Engineer: The binder covers a mostly helical surface of the antirestriction protein ArdA from Campylobacterales, where acidic side chains lie among leucines, isoleucines and tyrosines. It is a 71-residue minibinder.

The target sequence, possibly one domain of the protein, is: MLKVFITDLSAYNKGHLHGEWISLPCDDLEEIVSKILTSGENLCALNYGYEKHEEYFITDWEWEEISLWDISEYENIFELNSTIEKLESLSVIELKAIKFLIEQSIVSNIDEALDKYEDVVIYENTSLKEYSYTLIEELYDLKSIPSIISNNIDYESIAIDLSYEGIYYEMDDDLIEYIN

The starting binder is: SKELDEQAQALRRQIRRVQMERALLRKAVSQGGDEGENAQVRALIAEAEAEIEEAIAQLRAVFQQRRELAQ

Predicted starting complex, target first:
């Protein structure tokens, strides 16, 4: 889901970019981080004497399918791993719901997004205009509406009215329905 | 729960339907017509607005119940 490059901070301060690419979620993250730091200690000991390395940080990242957010250099990697574990069970559509909640600032953290993503409805590759045409045809026997209404349907104007309801959003190529 | 999901879907369908009805009714009044028909249409708009508010409130309650059960 997410690749991160974990860098030994002590080695970095001594001019060595020493680290490893790790795919999250990762079951043995503590062991891998320990191995990165131990090898950095050994690398630096050649010129600086042995010193325990305890600190690390993220210097690069890559989302594999969908970019959800930007990763902080000093983010807690174990908390990040736990969050990615929770996201691993989500479909692409559900991950788009997470992305939407974050991009719109509806939530202030990932835990809030995980509480609310099921409230988000996504219509893939759909504009609000396309949805308005489909919705009218699916919802209604137009013959049951007073003739002054049924004879004057302006589908483009209806799409504009729906946009002012405050529950429709467009993200990338998708239509999002969310009621806050 | 599956029951709460079904309730949420039903409420979403209701909201979408009534919002569409309201949009159609607003368009008819804005295009003009005889005053008797427009007065009837405005009453239908008011009924739609009340229905939307109630359905949204019920949907928010369903969302909250679903989150509480997931804890």
């Amino acid at each position: 889901m997410l690749k991160v490059f974990i860098t030994d901070l002590s080695a970095y301060n001594k001019g060595h970019l020493h680290g490893e690419w790790i795919s999250l979620p990762c079951d043995d993250l503590e062991e891998i981080v320990s191995k990165i730091l131990t090898s950095g200690e050994n690398l630096c000991a050649l010129n600086y004497g042995y010193e325990k390395h305890e600190e690390y940080f993220i210097t690069d990242w890559e989302w594999e399918e969908i970019s959800l957010w930007d990763i902080s250099e000093y983010e807690n990697i174990f908390e990040l791993n736990s969050t990615i574990e929770k996201l691993e069970s989500l479909s692409v559509i559900e991950l788009k719901a997470i992305k939407f909640l974050i991009e719109q600032s509806i939530v202030s953290n990932i835990d809030e997004a995980l509480d609310k993503y099921e409230d988000v409805v996504i219509y893939e590759n759909t504009s609000l205009k396309e949805y308005s045409y489909t919705l009218i045809e699916e919802l209604y026997d137009l013959k049951s509406i007073p003739s002054i209404i049924s004879n004057n349907i302006d589908y483009e104007s209806i799409a504009i009215d729906l946009s002012y309801e405050g529950i429709y959003y467009e993200m990338d190529d998708d239509l999002i329905e969310y009621i806050n | 729960s599956k029951e709460l999901d079904e309730q949420a879907q039903a409420l979403r369908r209701q909201i979408r339907r009534v919002q569409m009805e309201r949009a159609l009714l607003r368009k008819a009044v804005s295009q003009g017509g005889d005053e008797g028909e427009n007065a009837q249409v405005r009453a239908l708009i008011a009924e739609a607005e009340a229905e939307i508010e109630e359905a949204i409130a019920q949907l928010r309650a369903v969302f909250q119940q679903r989150r509480e059960l997931a804890q």

Analyst: All the structures and binding outcomes here are computed predictions, with no experimental measurement behind them.

Engineer: The first step is E21P/L24F/K27L/R66E. On binder helix 1, L24 rests against target Y140 and I158, while E21 and K27 only graze target Y140 and S157. On helix 2, R66 forms a salt bridge with target D119. What happens?

Analyst: The set is computed to be unfavorable, so the start remains the working design. The variant has no reliable placement on the target. Proline may disturb the helix, and glutamate may repel D119, but the effects cannot be separated.

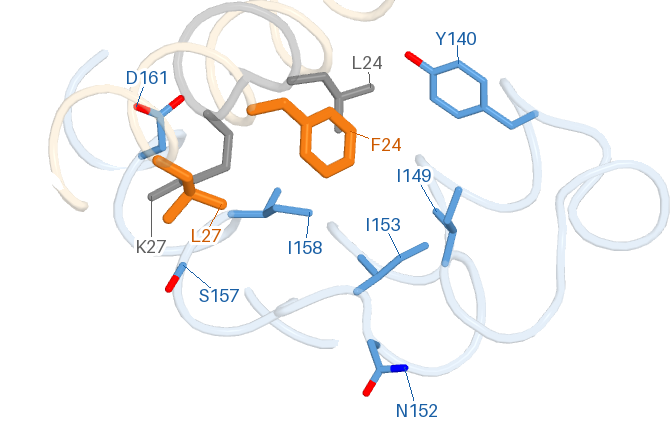
L24F and K27L near target Y140, S157, I158 and D161, with old side chains gray, new ones orange and target residues blue. These views use one predicted model apiece and draw its polar contacts as dashes; the description keeps to bonds found in a majority of the models.

Engineer: What about R26A alone? That helix 1 arginine just brushes target E165.

Analyst: It is expected to reduce affinity, so R26 stays. The binding position becomes uncertain. Such a faint contact hardly explains this, though a positive charge may help near an acidic surface.

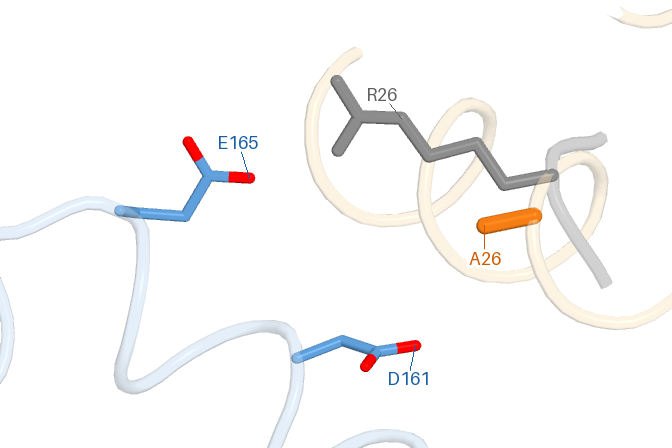
R26A beside target D161 and E165.

Engineer: Next is R12M/L24K/R66I/R67W. R12, on helix 1, hydrogen-bonds to the backbone of target D119 and touches V121. L24 meets target Y140 and I158. R66 and R67 both pair with target D119, and R67 also touches target D115.

Analyst: This variant is predicted to bind more weakly and is dropped. No dependable complex emerges. Removing three arginines around one aspartate could be costly, as could placing lysine against nonpolar groups.

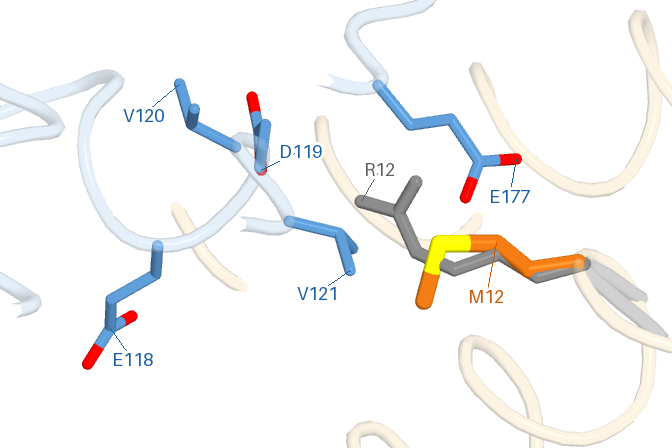
R12M, with the variant overlaid on the earlier pose, near target D119, V121 and E177.

Engineer: How does F63H fare? The phenylalanine on helix 2 lies against target D119.

Analyst: It is computed to be unfavorable, and F63 stays. The new contacts are too uncertain to read, but a smaller, more polar ring may cover this spot less well.

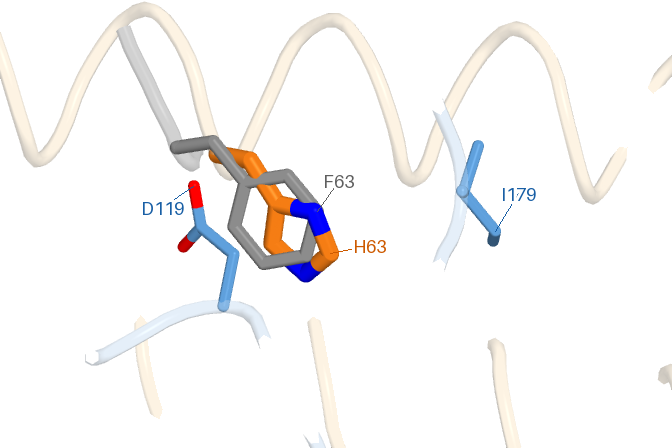
F63H near target D119 and I179.

Engineer: E37D shortens a helix 2 side chain that has no consistent contact with the target. Does it matter?

Analyst: Predicted affinity is about the same, so E37 is retained. Aspartate finds no steady partner either, although binder I56 now touches target I179. Keeping the same charge outside the interface probably changes little.

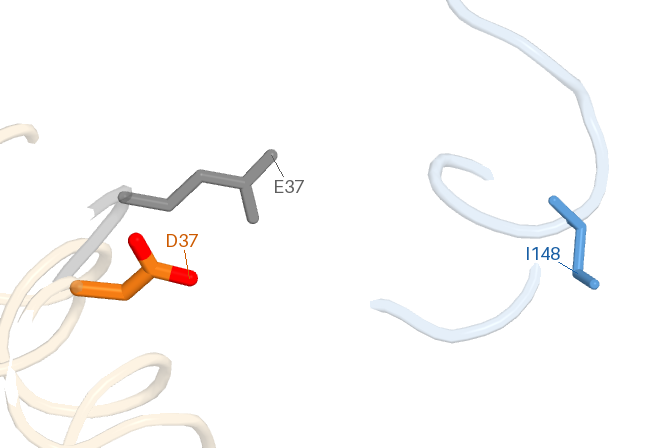
E37D shown with target I148.

Engineer: R12K keeps the charge where arginine bonds to the backbone of target D119 and leans on V121. What is the result?

Analyst: The binder is predicted to bind more weakly, and the substitution is set aside. Its placement is unresolved. In this arrangement, lysine may be unable to reproduce the hydrogen bonding and packing of arginine's flat guanidinium group.

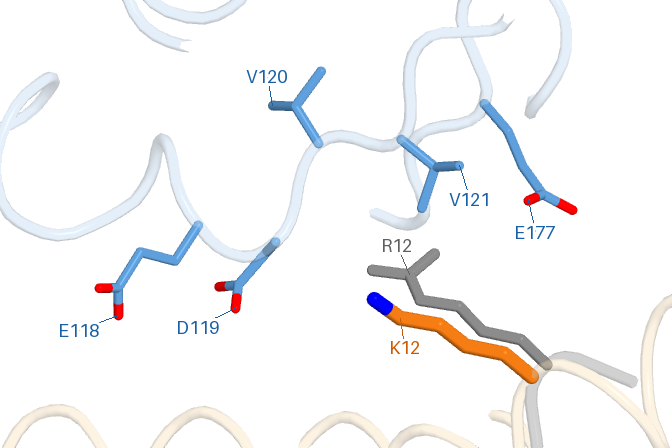
R12K near target E118, D119, V121 and E177.

Engineer: Consider Q31I/I56M/R60K/R66P. Q31 on helix 1 has no steady target partner. On helix 2, I56 grazes target I179, R60 hydrogen-bonds to the backbone of target N180, and R66 pairs with target D119.

Analyst: Together they are expected to reduce affinity, so the working design is still the start. There is no trustworthy pose to inspect. Proline removes a charge and may distort helix 2, but any of the four could contribute.

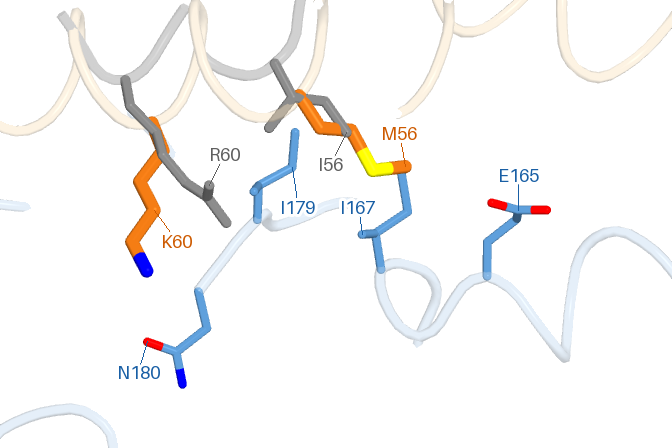
I56M and R60K near target I167, I179 and N180.

Engineer: And R60L by itself, giving up that hydrogen bond to target N180?

Analyst: It is predicted to bind far more tightly and becomes the working design. L60 sits against N180, binder I56 meets target I179, and binder R12 gains a salt bridge to target E177. A shorter, uncharged side chain may let helix 2 settle better against the end of the target chain.

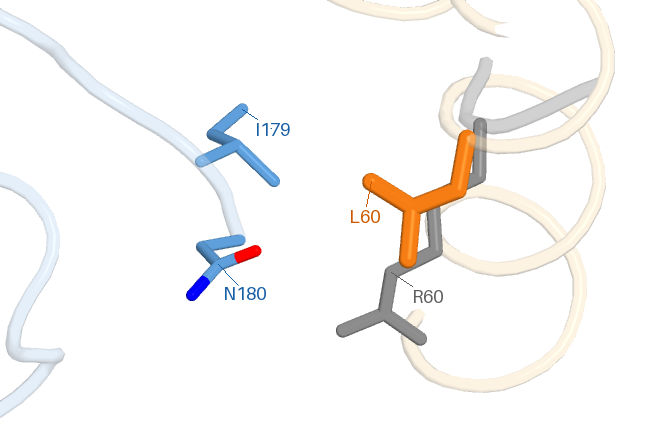
R60L beside target I179 and N180.

Engineer: On that background comes R13V/M20F/V41N/L60H. R13 on helix 1 and V41 on helix 2 lack steady target contacts. M20, on helix 1, lies among target L135, I136, L139, I158 and L162, and L60 touches target N180.

Analyst: The combination is expected to enhance affinity, and all four carry forward. F20 contacts target I136, L139, Y140 and I158, V13 touches target E138, and H60 hydrogen-bonds to target D119. N41 stays out of the interface. Binder R16 gains a salt bridge to target E138 and packing against E177. Binder R12 leaves target D119, V121 and E177 for the backbone of E118. An aromatic ring plausibly suits the hydrophobic patch, but no single substitution can take the credit.

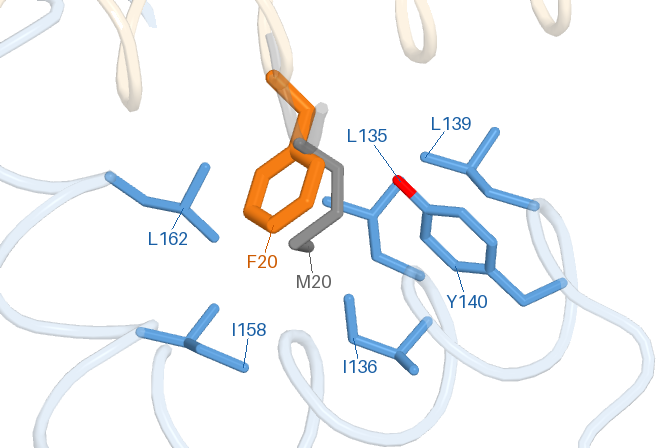
M20F among target L135, I136, L139, Y140, I158 and L162.

Engineer: R12K comes up again, with the arginine now bonded to the backbone of target E118. How does it go?

Analyst: Here it is computed to be favorable, and K12 joins the working design. The lysine lies against target I179. Arginine has already lost its original contacts, so replacing it probably sacrifices less than before. The same substitution can have opposite effects in different surroundings.

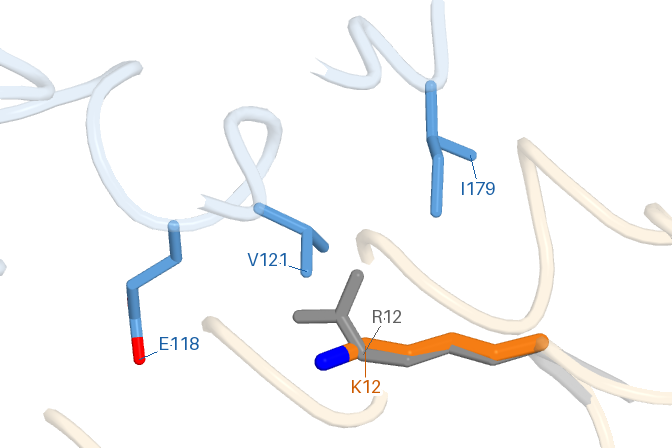
R12K with target E118, V121 and I179.

Engineer: Binder F63 now rests on target E118. What does F63R do beside that acidic stretch?

Analyst: It is expected to reduce affinity sharply, so F63 stays. R63 forms a salt bridge with target D119 and a hydrogen bond to the backbone of I179, and other contacts appear too. However, binder R16 loses its hydrogen bond to target Y123 and its packing against E177, while binder V13 leaves target E138. The new pairing may pull the binder away from more valuable interactions.

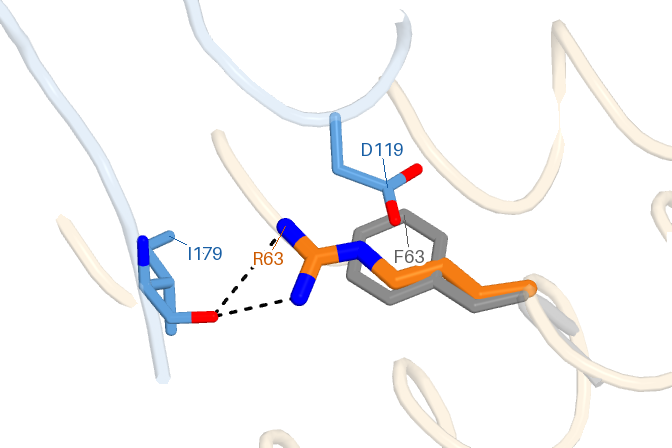
F63R near target D119 and I179, with the old binder overlaid on the new pose.

Engineer: Take K12L/R17K/A23M/F63M. On helix 1, K12 touches target I179, R17 touches target L139 and bonds to its backbone, and A23 meets target E165. F63 still lies on target E118.

Analyst: The set is computed to be roughly neutral and is not adopted. L12, K17 and M63 keep the same neighbors, though the backbone bond goes. M23 also reaches target D161 and L162, and binder R67 gains packing against target E118. Meanwhile, binder I15 leaves target I179, and binder R22 and R26 lose, respectively, a salt bridge and packing with target E165. Gains and losses may cancel.

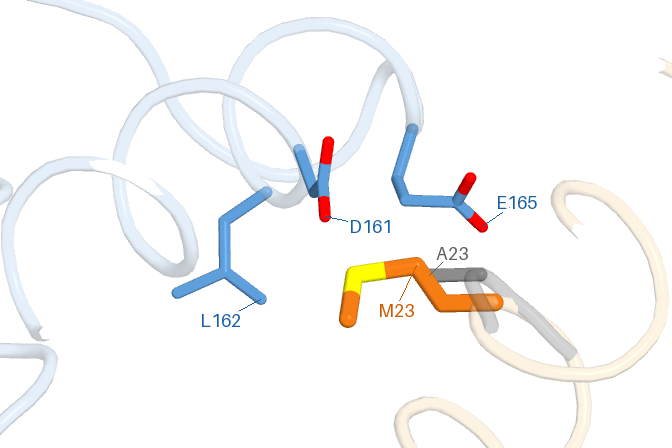
A23M beside target D161, L162 and E165.

Engineer: What about R16V? This helix 1 arginine hydrogen-bonds to target Y123, lies along L135 and E177, and forms salt bridges with E138 and E177.

Analyst: The variant is predicted to bind much more weakly and is rejected. It finds no convincing position on the target. Valine presumably lacks both the reach and the charge to engage those polar partners.

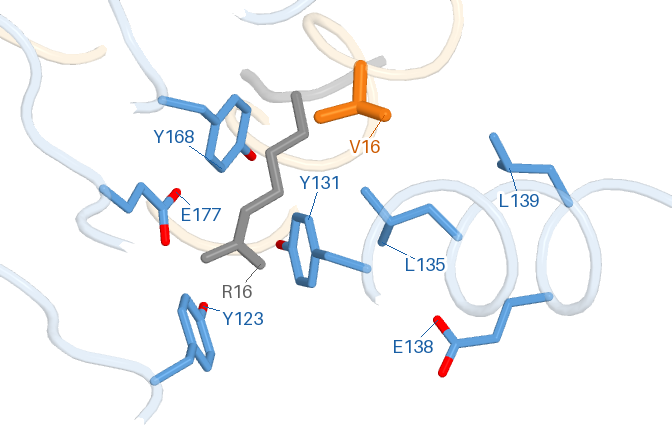
R16V among target Y123, L135, E138 and E177.

Engineer: R16Y offers that same group of target residues a larger side chain with a hydroxyl. How does it compare with arginine?

Analyst: It is computed to be strongly unfavorable, so R16 remains. Again the pose is uncertain. Taken with valine, this suggests that bulk or a hydroxyl cannot replace a long, positive side chain between two glutamates.

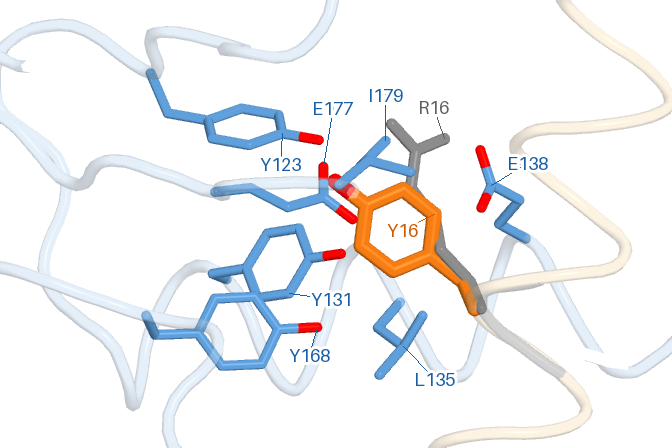
R16Y, with the variant overlaid on the earlier pose, near target Y123, L135, E138 and E177.

Engineer: The next step is R17K/Q19K/A55L/F63W. R17 holds the backbone of target L139, and nearby Q19 touches target I167. On helix 2, A55 has no steady target contact, and F63 meets target E118.

Analyst: These are expected to reduce affinity greatly, and none is kept. K17 still touches L139 but loses the hydrogen bond, K19 stays on I167, and L55 finds no partner. W63 spans target E118 and D119. Binder F20 gains target L162, while binder R26 loses packing against target E165. Tryptophan may be too bulky, but these modest contact changes do not clearly explain so large a drop.

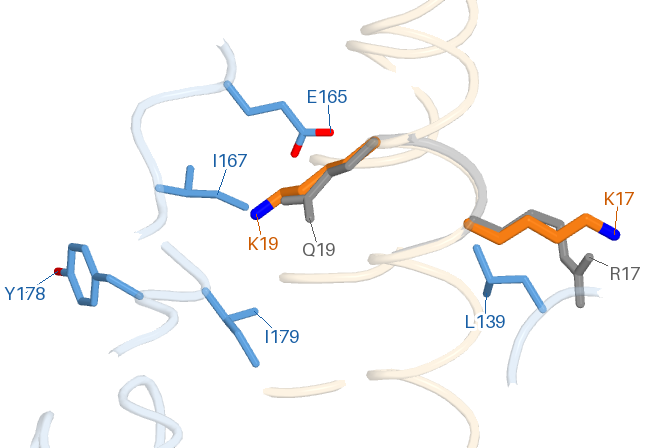
Q19K and R17K near target L139, E165 and I167.

Engineer: And L59M, where the helix 2 leucine only skims target I179?

Analyst: Predicted binding is essentially unchanged, so L59 stays. Methionine makes fuller contact with I179, but either nonpolar side chain appears adequate there.

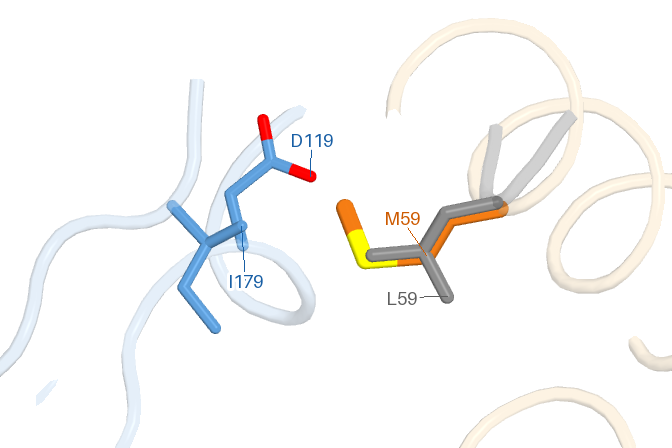
L59M near target D119 and I179.

Engineer: How about K12M/Q19Y/I56Y/F63N? In the working design, those binder residues touch target I179, I167, N180 and E118, respectively.

Analyst: That variant is predicted to bind far more weakly and is discarded. Y19 spreads over target E165, I167 and I179, and Y56 also meets I179, but M12 and N63 make only glancing contacts. Binder H60 loses its hydrogen bond to target D119, binder R66 its salt bridge to target E118, and binder R26 its packing against target E165. Helix 2 may be loosening from the acidic stretch, though no one substitution can be blamed.

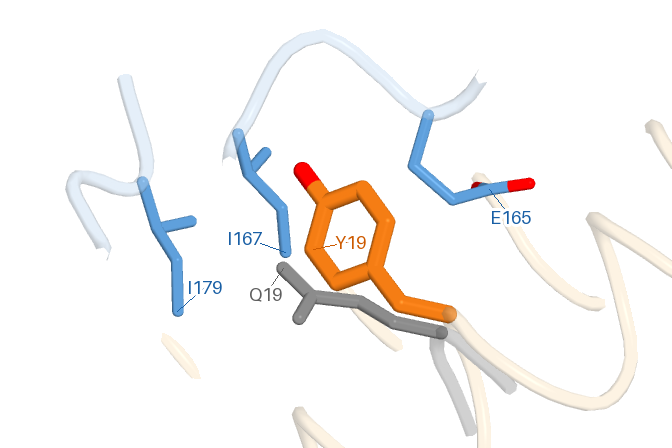
Q19Y beside target E165, I167 and I179.

Engineer: Which design comes out best overall?

Analyst: The one carrying R12K/R13V/M20F/V41N/R60H. It is predicted to bind far more tightly than the start, with a confidently modelled interface.

Its sequence is: SKELDEQAQALKVQIRRVQFERALLRKAVSQGGDEGENAQNRALIAEAEAEIEEAIAQLHAVFQQRRELAQ

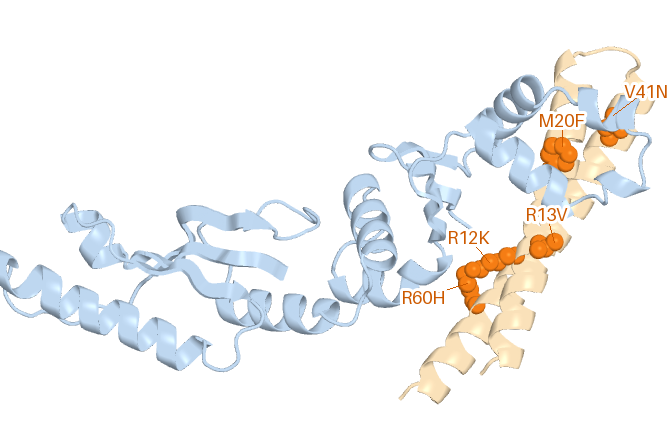
The whole final complex, with the target pale blue, the binder pale orange and side chains that differ from the start as orange spheres.

Engineer: So what does this target want from a binder?

Analyst: On binder helix 1, the predictions favor arginine at 16, reaching target Y123, E138 and E177. They also favor a large hydrophobic residue at 20 against target I136, L139, Y140 and I158, although phenylalanine's contribution is never isolated. Lysine at 12 is preferred only in the later background. Binder R22, R26 and K27 supply positive charge opposite target E165 and D161.

On helix 2, they favor leucine over arginine at 60, with histidine there belonging to a still better combination. Position 63 appears to suit a moderately large nonpolar side chain such as phenylalanine, while binder R66 and R67 pair with target E118.

The predictions argue against replacing R16, trimming R26 to alanine, or putting histidine or arginine at 63, and more tentatively against prolines in the helices. Even on this acidic surface, an added salt bridge can come with weaker predicted binding when the contacts around binder R16 suffer.